A binder at this site has to cover aromatic and other nonpolar side chains on a set of β-strands while accommodating the polar groups among them and in the adjoining loops. The target was a Streptomyces alpha-ketoglutarate decarboxylase, possibly a single domain of it, and the binder was a 123-residue nanobody. All structures and outcomes here are computed predictions, unverified by experiment.

Target sequence: MKGYNVKGGRVVFDIGDSAAELVSATPAAGWQMQVWTQPTWIRVTFTQDGHEVSVFCTWNGHPPMVQFDER

Starting nanobody: EVQLVESGGGLVQAGGSLRLFCAASGFTSSIYVSAWLRQAPGKRREWVATIILDGSTQYADSVKDRFTISRDNAKNTVSLQMNSLKPEDTAIYFCARFVPDLDDVLPIQRVYWGQGTQVTVSS

Numbering is sequential along each chain and follows no antibody scheme. All mutations were in the binder, each made on the best design so far, called the working design.

In the starting model, the binder's CDR1, CDR2 and framework Trp47 lay mainly against the target's His62 to Gln67 stretch. CDR3 reached from the target's Asn60 loop across Phe56 to Trp36, Trp41 and Arg43.

## Round 1: Ile31Arg

Against the starting design, Ile31Arg likely lost on binding and was dropped. In CDR1, Ile31 had rested against target Phe56, Gln67 and Asp69. The variant could not be placed reliably, which suggests that a long, charged side chain suited this spot poorly despite the nearby aspartate.

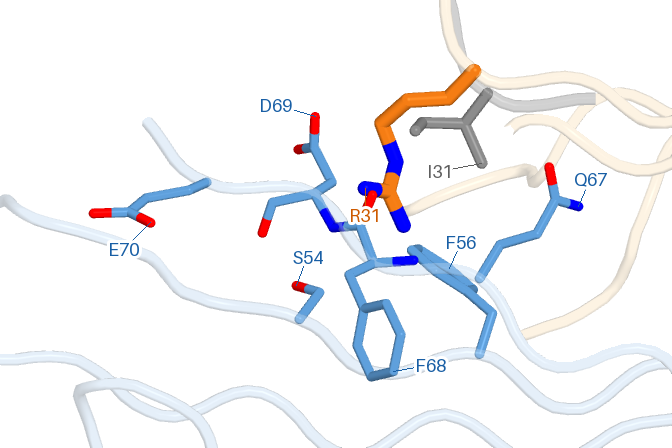
Ile31Arg is overlaid on the earlier pose, with the old side chain gray, the new one orange, and target residues including Phe56, Gln67 and Asp69 blue. Dashes in these pictures mark polar contacts in a single prediction; the text counts only contacts that most of the models share.

## Round 2: Thr50Trp and Phe98His

Introducing Thr50Trp and Phe98His decreased predicted affinity, and neither was kept. Both original residues had touched target His62, with Phe98 also covering Asn60 and Gly61. No dependable pose emerged. Tryptophan may have crowded this loop, but the two effects could not be separated.

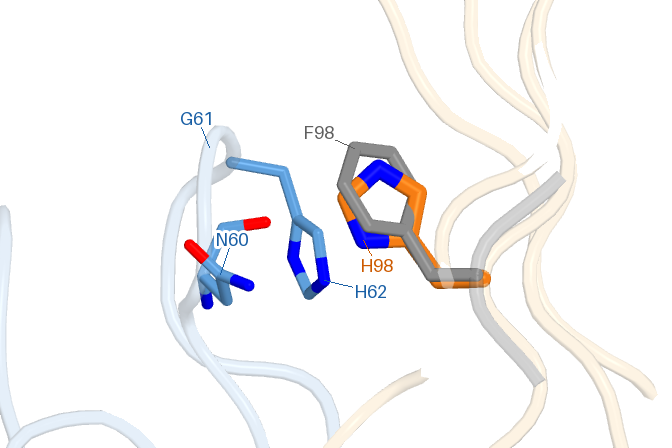
Phe98His is overlaid on the earlier pose beside target Asn60, Gly61 and His62.

## Round 3: Asp104Tyr

Asp104Tyr was likely neutral for binding, so the working design stood. In CDR3, Asp104 had formed a salt bridge with target Arg43, whereas tyrosine found no steady partner. The bridge apparently added little, as is common when ion pairs compete with water.

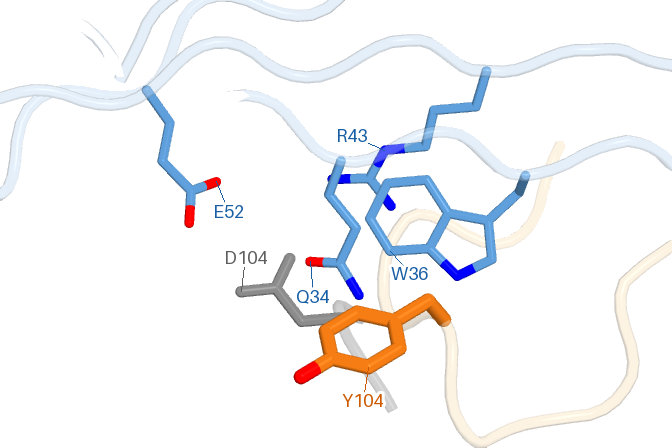
Asp104Tyr is shown with target Trp36 and Arg43.

## Round 4: Gln58Arg and Pro100Tyr

Together, Gln58Arg and Pro100Tyr likely won on binding, and both entered the working design. In CDR2, Arg58 preserved glutamine's contact with target Met65 and its hydrogen bond to the Pro64 backbone, and added packing against Pro63.

In CDR3, Tyr100 traded proline's contact with target Phe56 for one with Thr58 and a hydrogen bond to His62. Binder Val105 also settled against target Trp36. The longer reach of either new side chain could explain the gain.

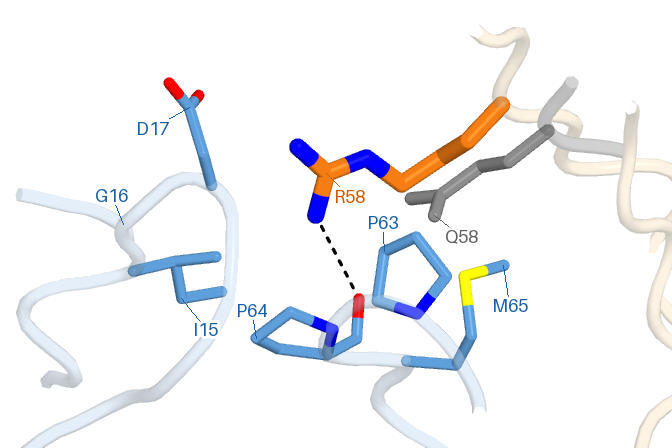
Gln58Arg is shown with target Pro63, Pro64 and Met65.

## Round 5: Val33Arg and Ile52His

Introducing Val33Arg and Ile52His sharply decreased predicted affinity, and the pair was discarded. Val33 and Ile52 had shared target Met65, while also touching His62 and Gln67 respectively. The variant had no reliable pose, perhaps because polar replacements disrupted the nonpolar packing around the methionine.

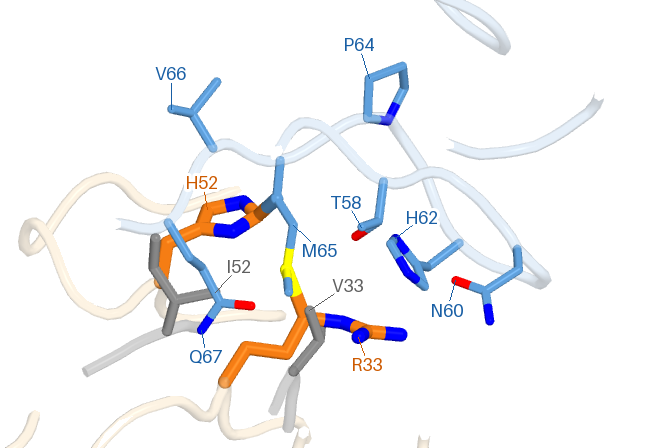
Val33Arg and Ile52His are shown with target His62, Met65 and Gln67.

## Round 6: Arg58Ser

Arg58Ser was likely detrimental to binding, so arginine stayed. Serine only grazed target Met65 and seemed too short to reach Pro63 or the Pro64 backbone. CDR3 contacts also rearranged: binder Asp103 gained a salt bridge to target Arg71, while binder Tyr100 lost its bond to target His62.

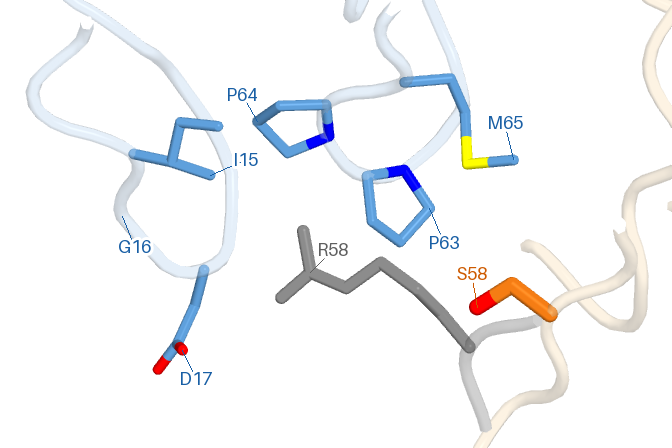
Arg58Ser is shown with target Pro63, Pro64 and Met65.

## Round 7: Val105Gly

Val105Gly likely beat the working design on binding and was carried forward. Valine had touched target Trp36 and bonded through its backbone to Arg43. Glycine made a backbone hydrogen bond to Trp36 instead, and binder Leu102 and Pro107 closed onto that tryptophan. Leu102 also left target Phe56 for Arg43. Glycine's small size and backbone freedom may have let CDR3 sit closer.

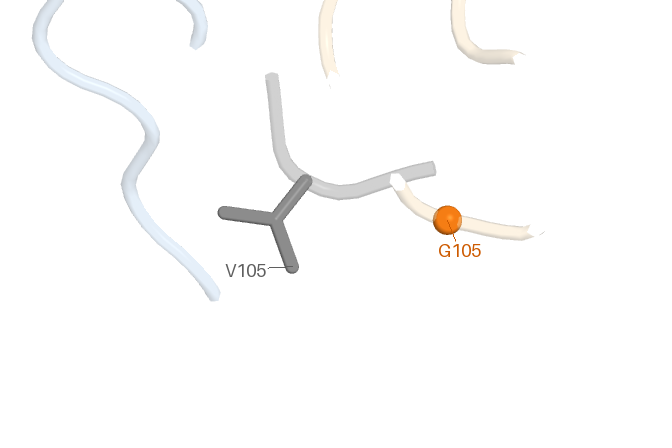
Val105Gly is shown with the old binder overlaid on the new pose.

## Round 8: Ile31Tyr

Introducing Ile31Tyr greatly decreased predicted affinity, and isoleucine was retained. Of its target partners Phe56, Gln67 and Asp69, tyrosine kept only Gln67. The pose shifted, and binder Tyr32 and Ile52 lost their contacts with that glutamine. Taken with the arginine result, this suggests limited room at position 31.

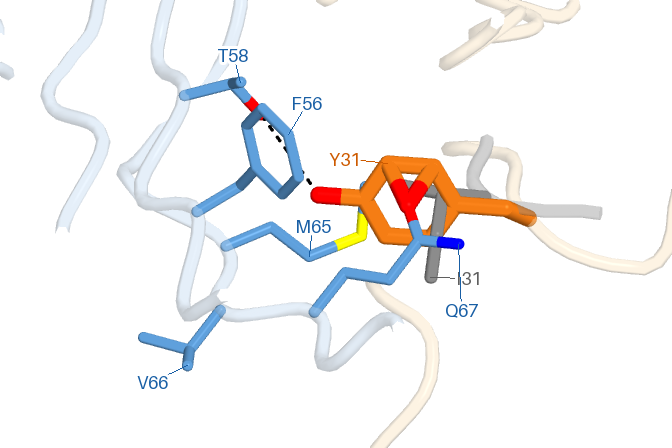
Ile31Tyr is shown near target Phe56 and Gln67, with the old binder overlaid on the new pose.

## Round 9: Tyr32Phe and Ile108Phe

Tyr32Phe with Ile108Phe was likely very detrimental to binding and was not adopted. Position 32 kept its backbone bond to target Gln67, and position 108 still only brushed Trp41, so local contacts did not explain the loss. Elsewhere, binder Leu102 and Gly105 let go of target Trp36, and binder Leu53 lost its bond to target Gln67. Either mutation may have disturbed the loops.

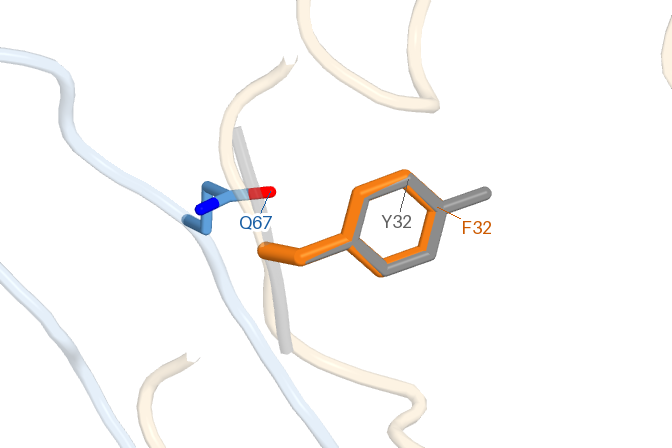
Tyr32Phe is shown with target Gln67.

## Round 10: Tyr32Arg and Gly105Arg

Against the working design, Tyr32Arg with Gly105Arg likely lost heavily on binding, and both were dropped. Arg32 preserved the backbone bond to target Gln67. Arg105 gave up glycine's bond to target Trp36 without finding a stable replacement, and binder Leu102 moved from target Trp36 and Arg43 back to Phe56. This round alone could not apportion the loss.

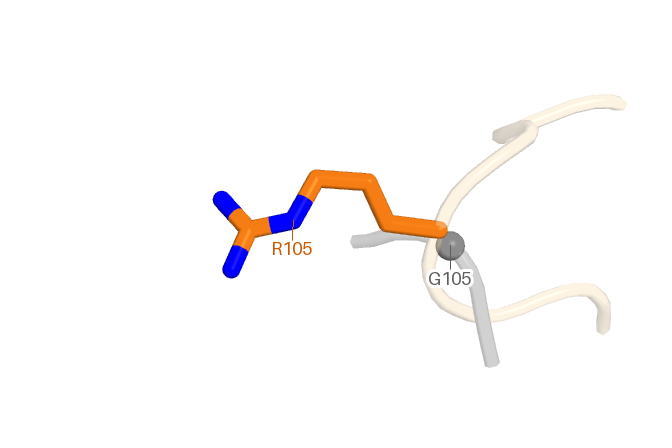
Gly105Arg is shown with no target residue close enough to draw.

## Round 11: Tyr32Arg

Introducing Tyr32Arg alone also sharply decreased predicted affinity, so tyrosine stayed. The backbone bond to target Gln67 survived, but binder Leu53, Leu102 and Pro107 lost contacts with target Gln67, Trp36 and Gln38 respectively. The Tyr32 side chain may therefore support the shape of the binding loops.

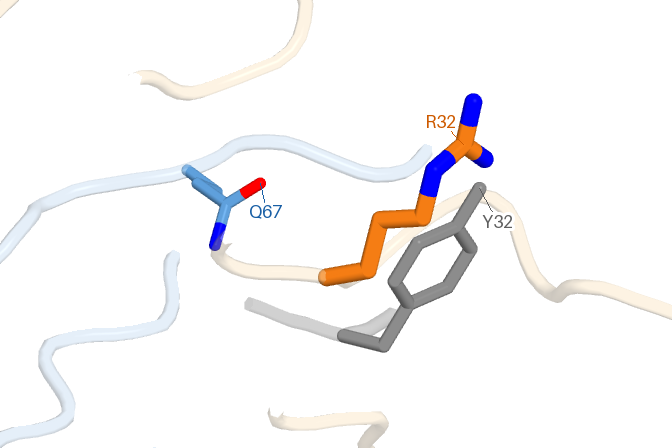
Tyr32Arg is shown with target Gln67.

## Round 12: Leu53Ala

Leu53Ala was likely neutral for binding and was not carried forward. In CDR2, leucine's backbone bond to target Gln67 gave way to a glancing contact, while binder Ser30 gained a hydrogen bond to target Arg71. Either these changes offset each other or neither mattered much.

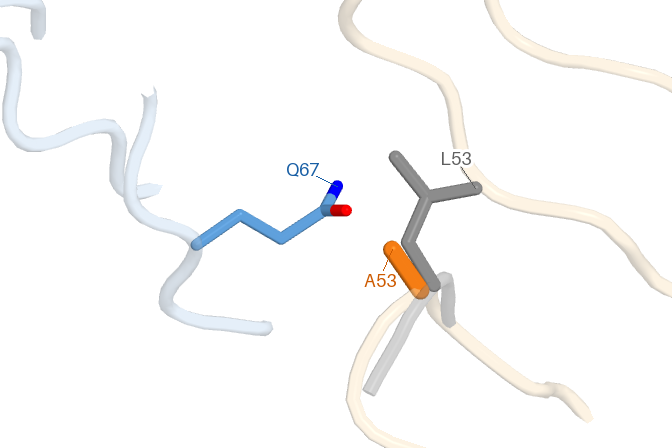
Leu53Ala is shown with target Gln67.

## Round 13: Arg58Tyr

Arg58Tyr likely lost on binding by a wide margin and was rejected. Tyrosine still lay against target Met65 but, like serine, lacked the Pro63 contact and the bond to the Pro64 backbone. Bulk alone seemed a poor substitute for a long, flexible hydrogen-bond donor.

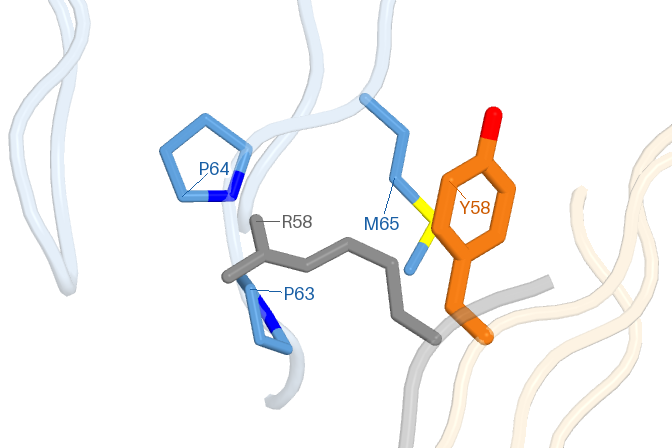
Arg58Tyr is shown with target Pro63, Pro64 and Met65.

## Round 14: Ile52Tyr and Tyr100Ala

Introducing Ile52Tyr and Tyr100Ala greatly decreased predicted affinity, and neither was kept. Ile52 had touched target Met65 and Gln67, while Tyr100 by then lay against target Trp41, Thr58 and Asn60 and bonded to His62. The variant's placement was uncertain. Crowding at position 52, a gap at position 100, or both could have been responsible.

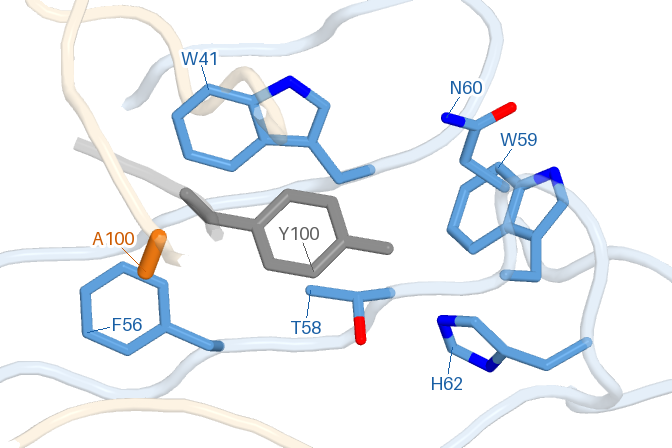
Tyr100Ala is overlaid on the earlier pose near target Trp41, Thr58, Asn60 and His62.

## Round 15: Thr50Ser

Thr50Ser was likely beneficial for binding and joined the working design. Removing a methyl group from this CDR2 residue reduced its packing with target His62 to a light touch, and binder Leu53 lost its backbone bond to target Gln67. These contacts did not explain the gain, though relief of crowding is possible.

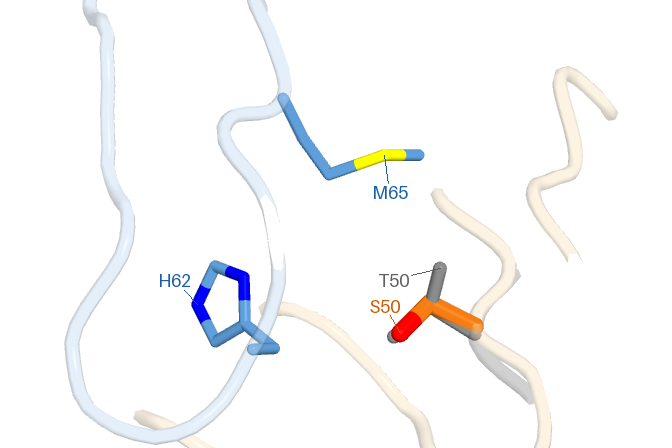
Thr50Ser is shown with target His62 and Met65.

## Round 16: Gln109Glu

Against the working design, Gln109Glu likely lost on binding and was set aside. In CDR3, glutamate kept the hydrogen bonds to target Thr40 and Trp41 and added one to Asn60, while binder Val33 lost touch with target Met65. The cost of stripping water from a charged group may have outweighed the extra bond.

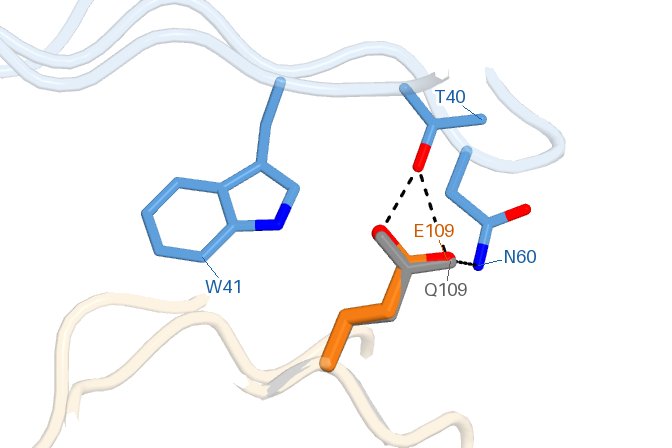
Gln109Glu is shown with target Thr40, Trp41 and Asn60.

## Round 17: Phe98Val and Val111Thr

Introducing Phe98Val and Val111Thr into CDR3 increased predicted affinity, and both were kept. Phe98 had covered target Asn60, Gly61 and His62, whereas valine only skimmed Asn60, as position 111 did before and after. Binder Tyr100 also lost its contacts with that asparagine. The thinner contacts did not account for the improvement, and neither mutation was tested alone.

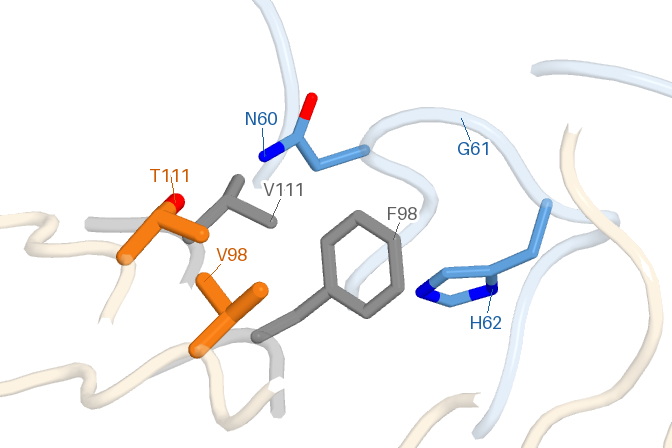
Phe98Val and Val111Thr are shown with target Asn60, Gly61 and His62.

## Round 18: Tyr100Phe

Tyr100Phe was likely highly detrimental to binding, so tyrosine remained. Both rings rested against target Trp41, Phe56 and Thr58, leaving no local explanation. However, binder Leu102 lost target Trp36 and Arg43, and binder Gly105 lost its bond to that tryptophan. The hydroxyl may have helped hold CDR3 in shape.

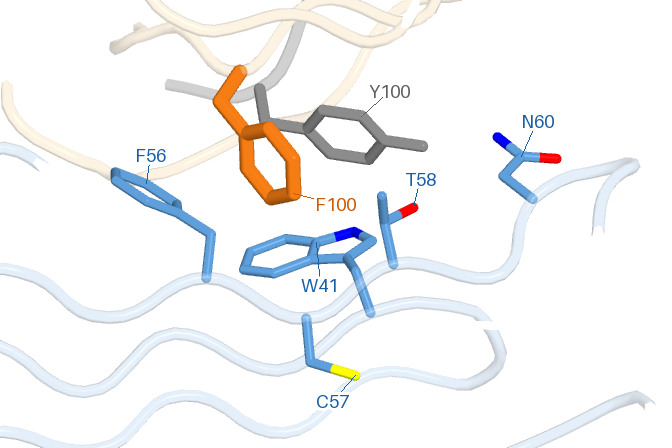
Tyr100Phe is shown with target Trp41, Phe56 and Thr58.

## What the predictions favored

The best design overall was the round 17 variant, which carried Thr50Ser, Gln58Arg, Phe98Val, Pro100Tyr, Val105Gly and Val111Thr. It was predicted to bind far better than the start, with a confidently modelled interface.

Final nanobody: EVQLVESGGGLVQAGGSLRLFCAASGFTSSIYVSAWLRQAPGKRREWVASIILDGSTRYADSVKDRFTISRDNAKNTVSLQMNSLKPEDTAIYFCARVVYDLDDGLPIQRTYWGQGTQVTVSS

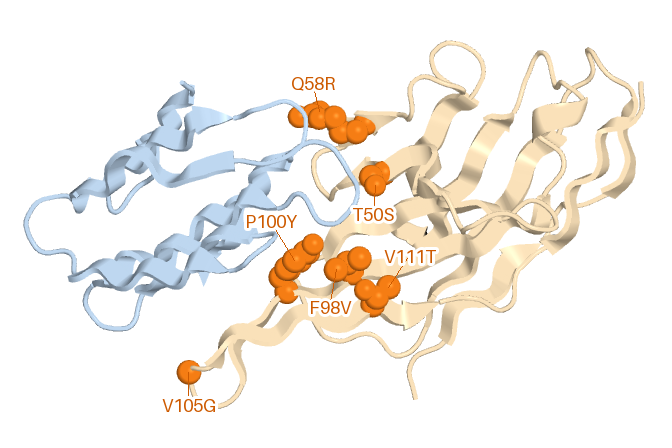
The final complex is shown with the target pale blue, the binder pale orange, and side chains that differ from the start as orange spheres.

Around target Phe56, His62, Met65 and Gln67, the predictions favored compact aliphatic side chains at binder positions 31, 33 and 52, with framework Trp47 against target His62 and Pro63. Binder position 58 did best with a long donor, arginine, reaching the target's Pro64 backbone. Beside the target's Asn60 to His62 loop, smaller residues were preferred: Ser50 and, in combination with Thr111, Val98.

In CDR3, the models favored tyrosine at 100, uncharged glutamine at 109, and glycine at 105, with Leu102 and Pro107 gathered around target Trp36. In CDR1, Tyr32 appeared worth preserving even though it contacted the target through its backbone. Binder positions 53 and 104 each tolerated the one replacement tried. The predictions argued against large or charged residues in the aliphatic patch, short or aromatic ones at 58, a negative charge at 109, and removal of the Tyr100 hydroxyl.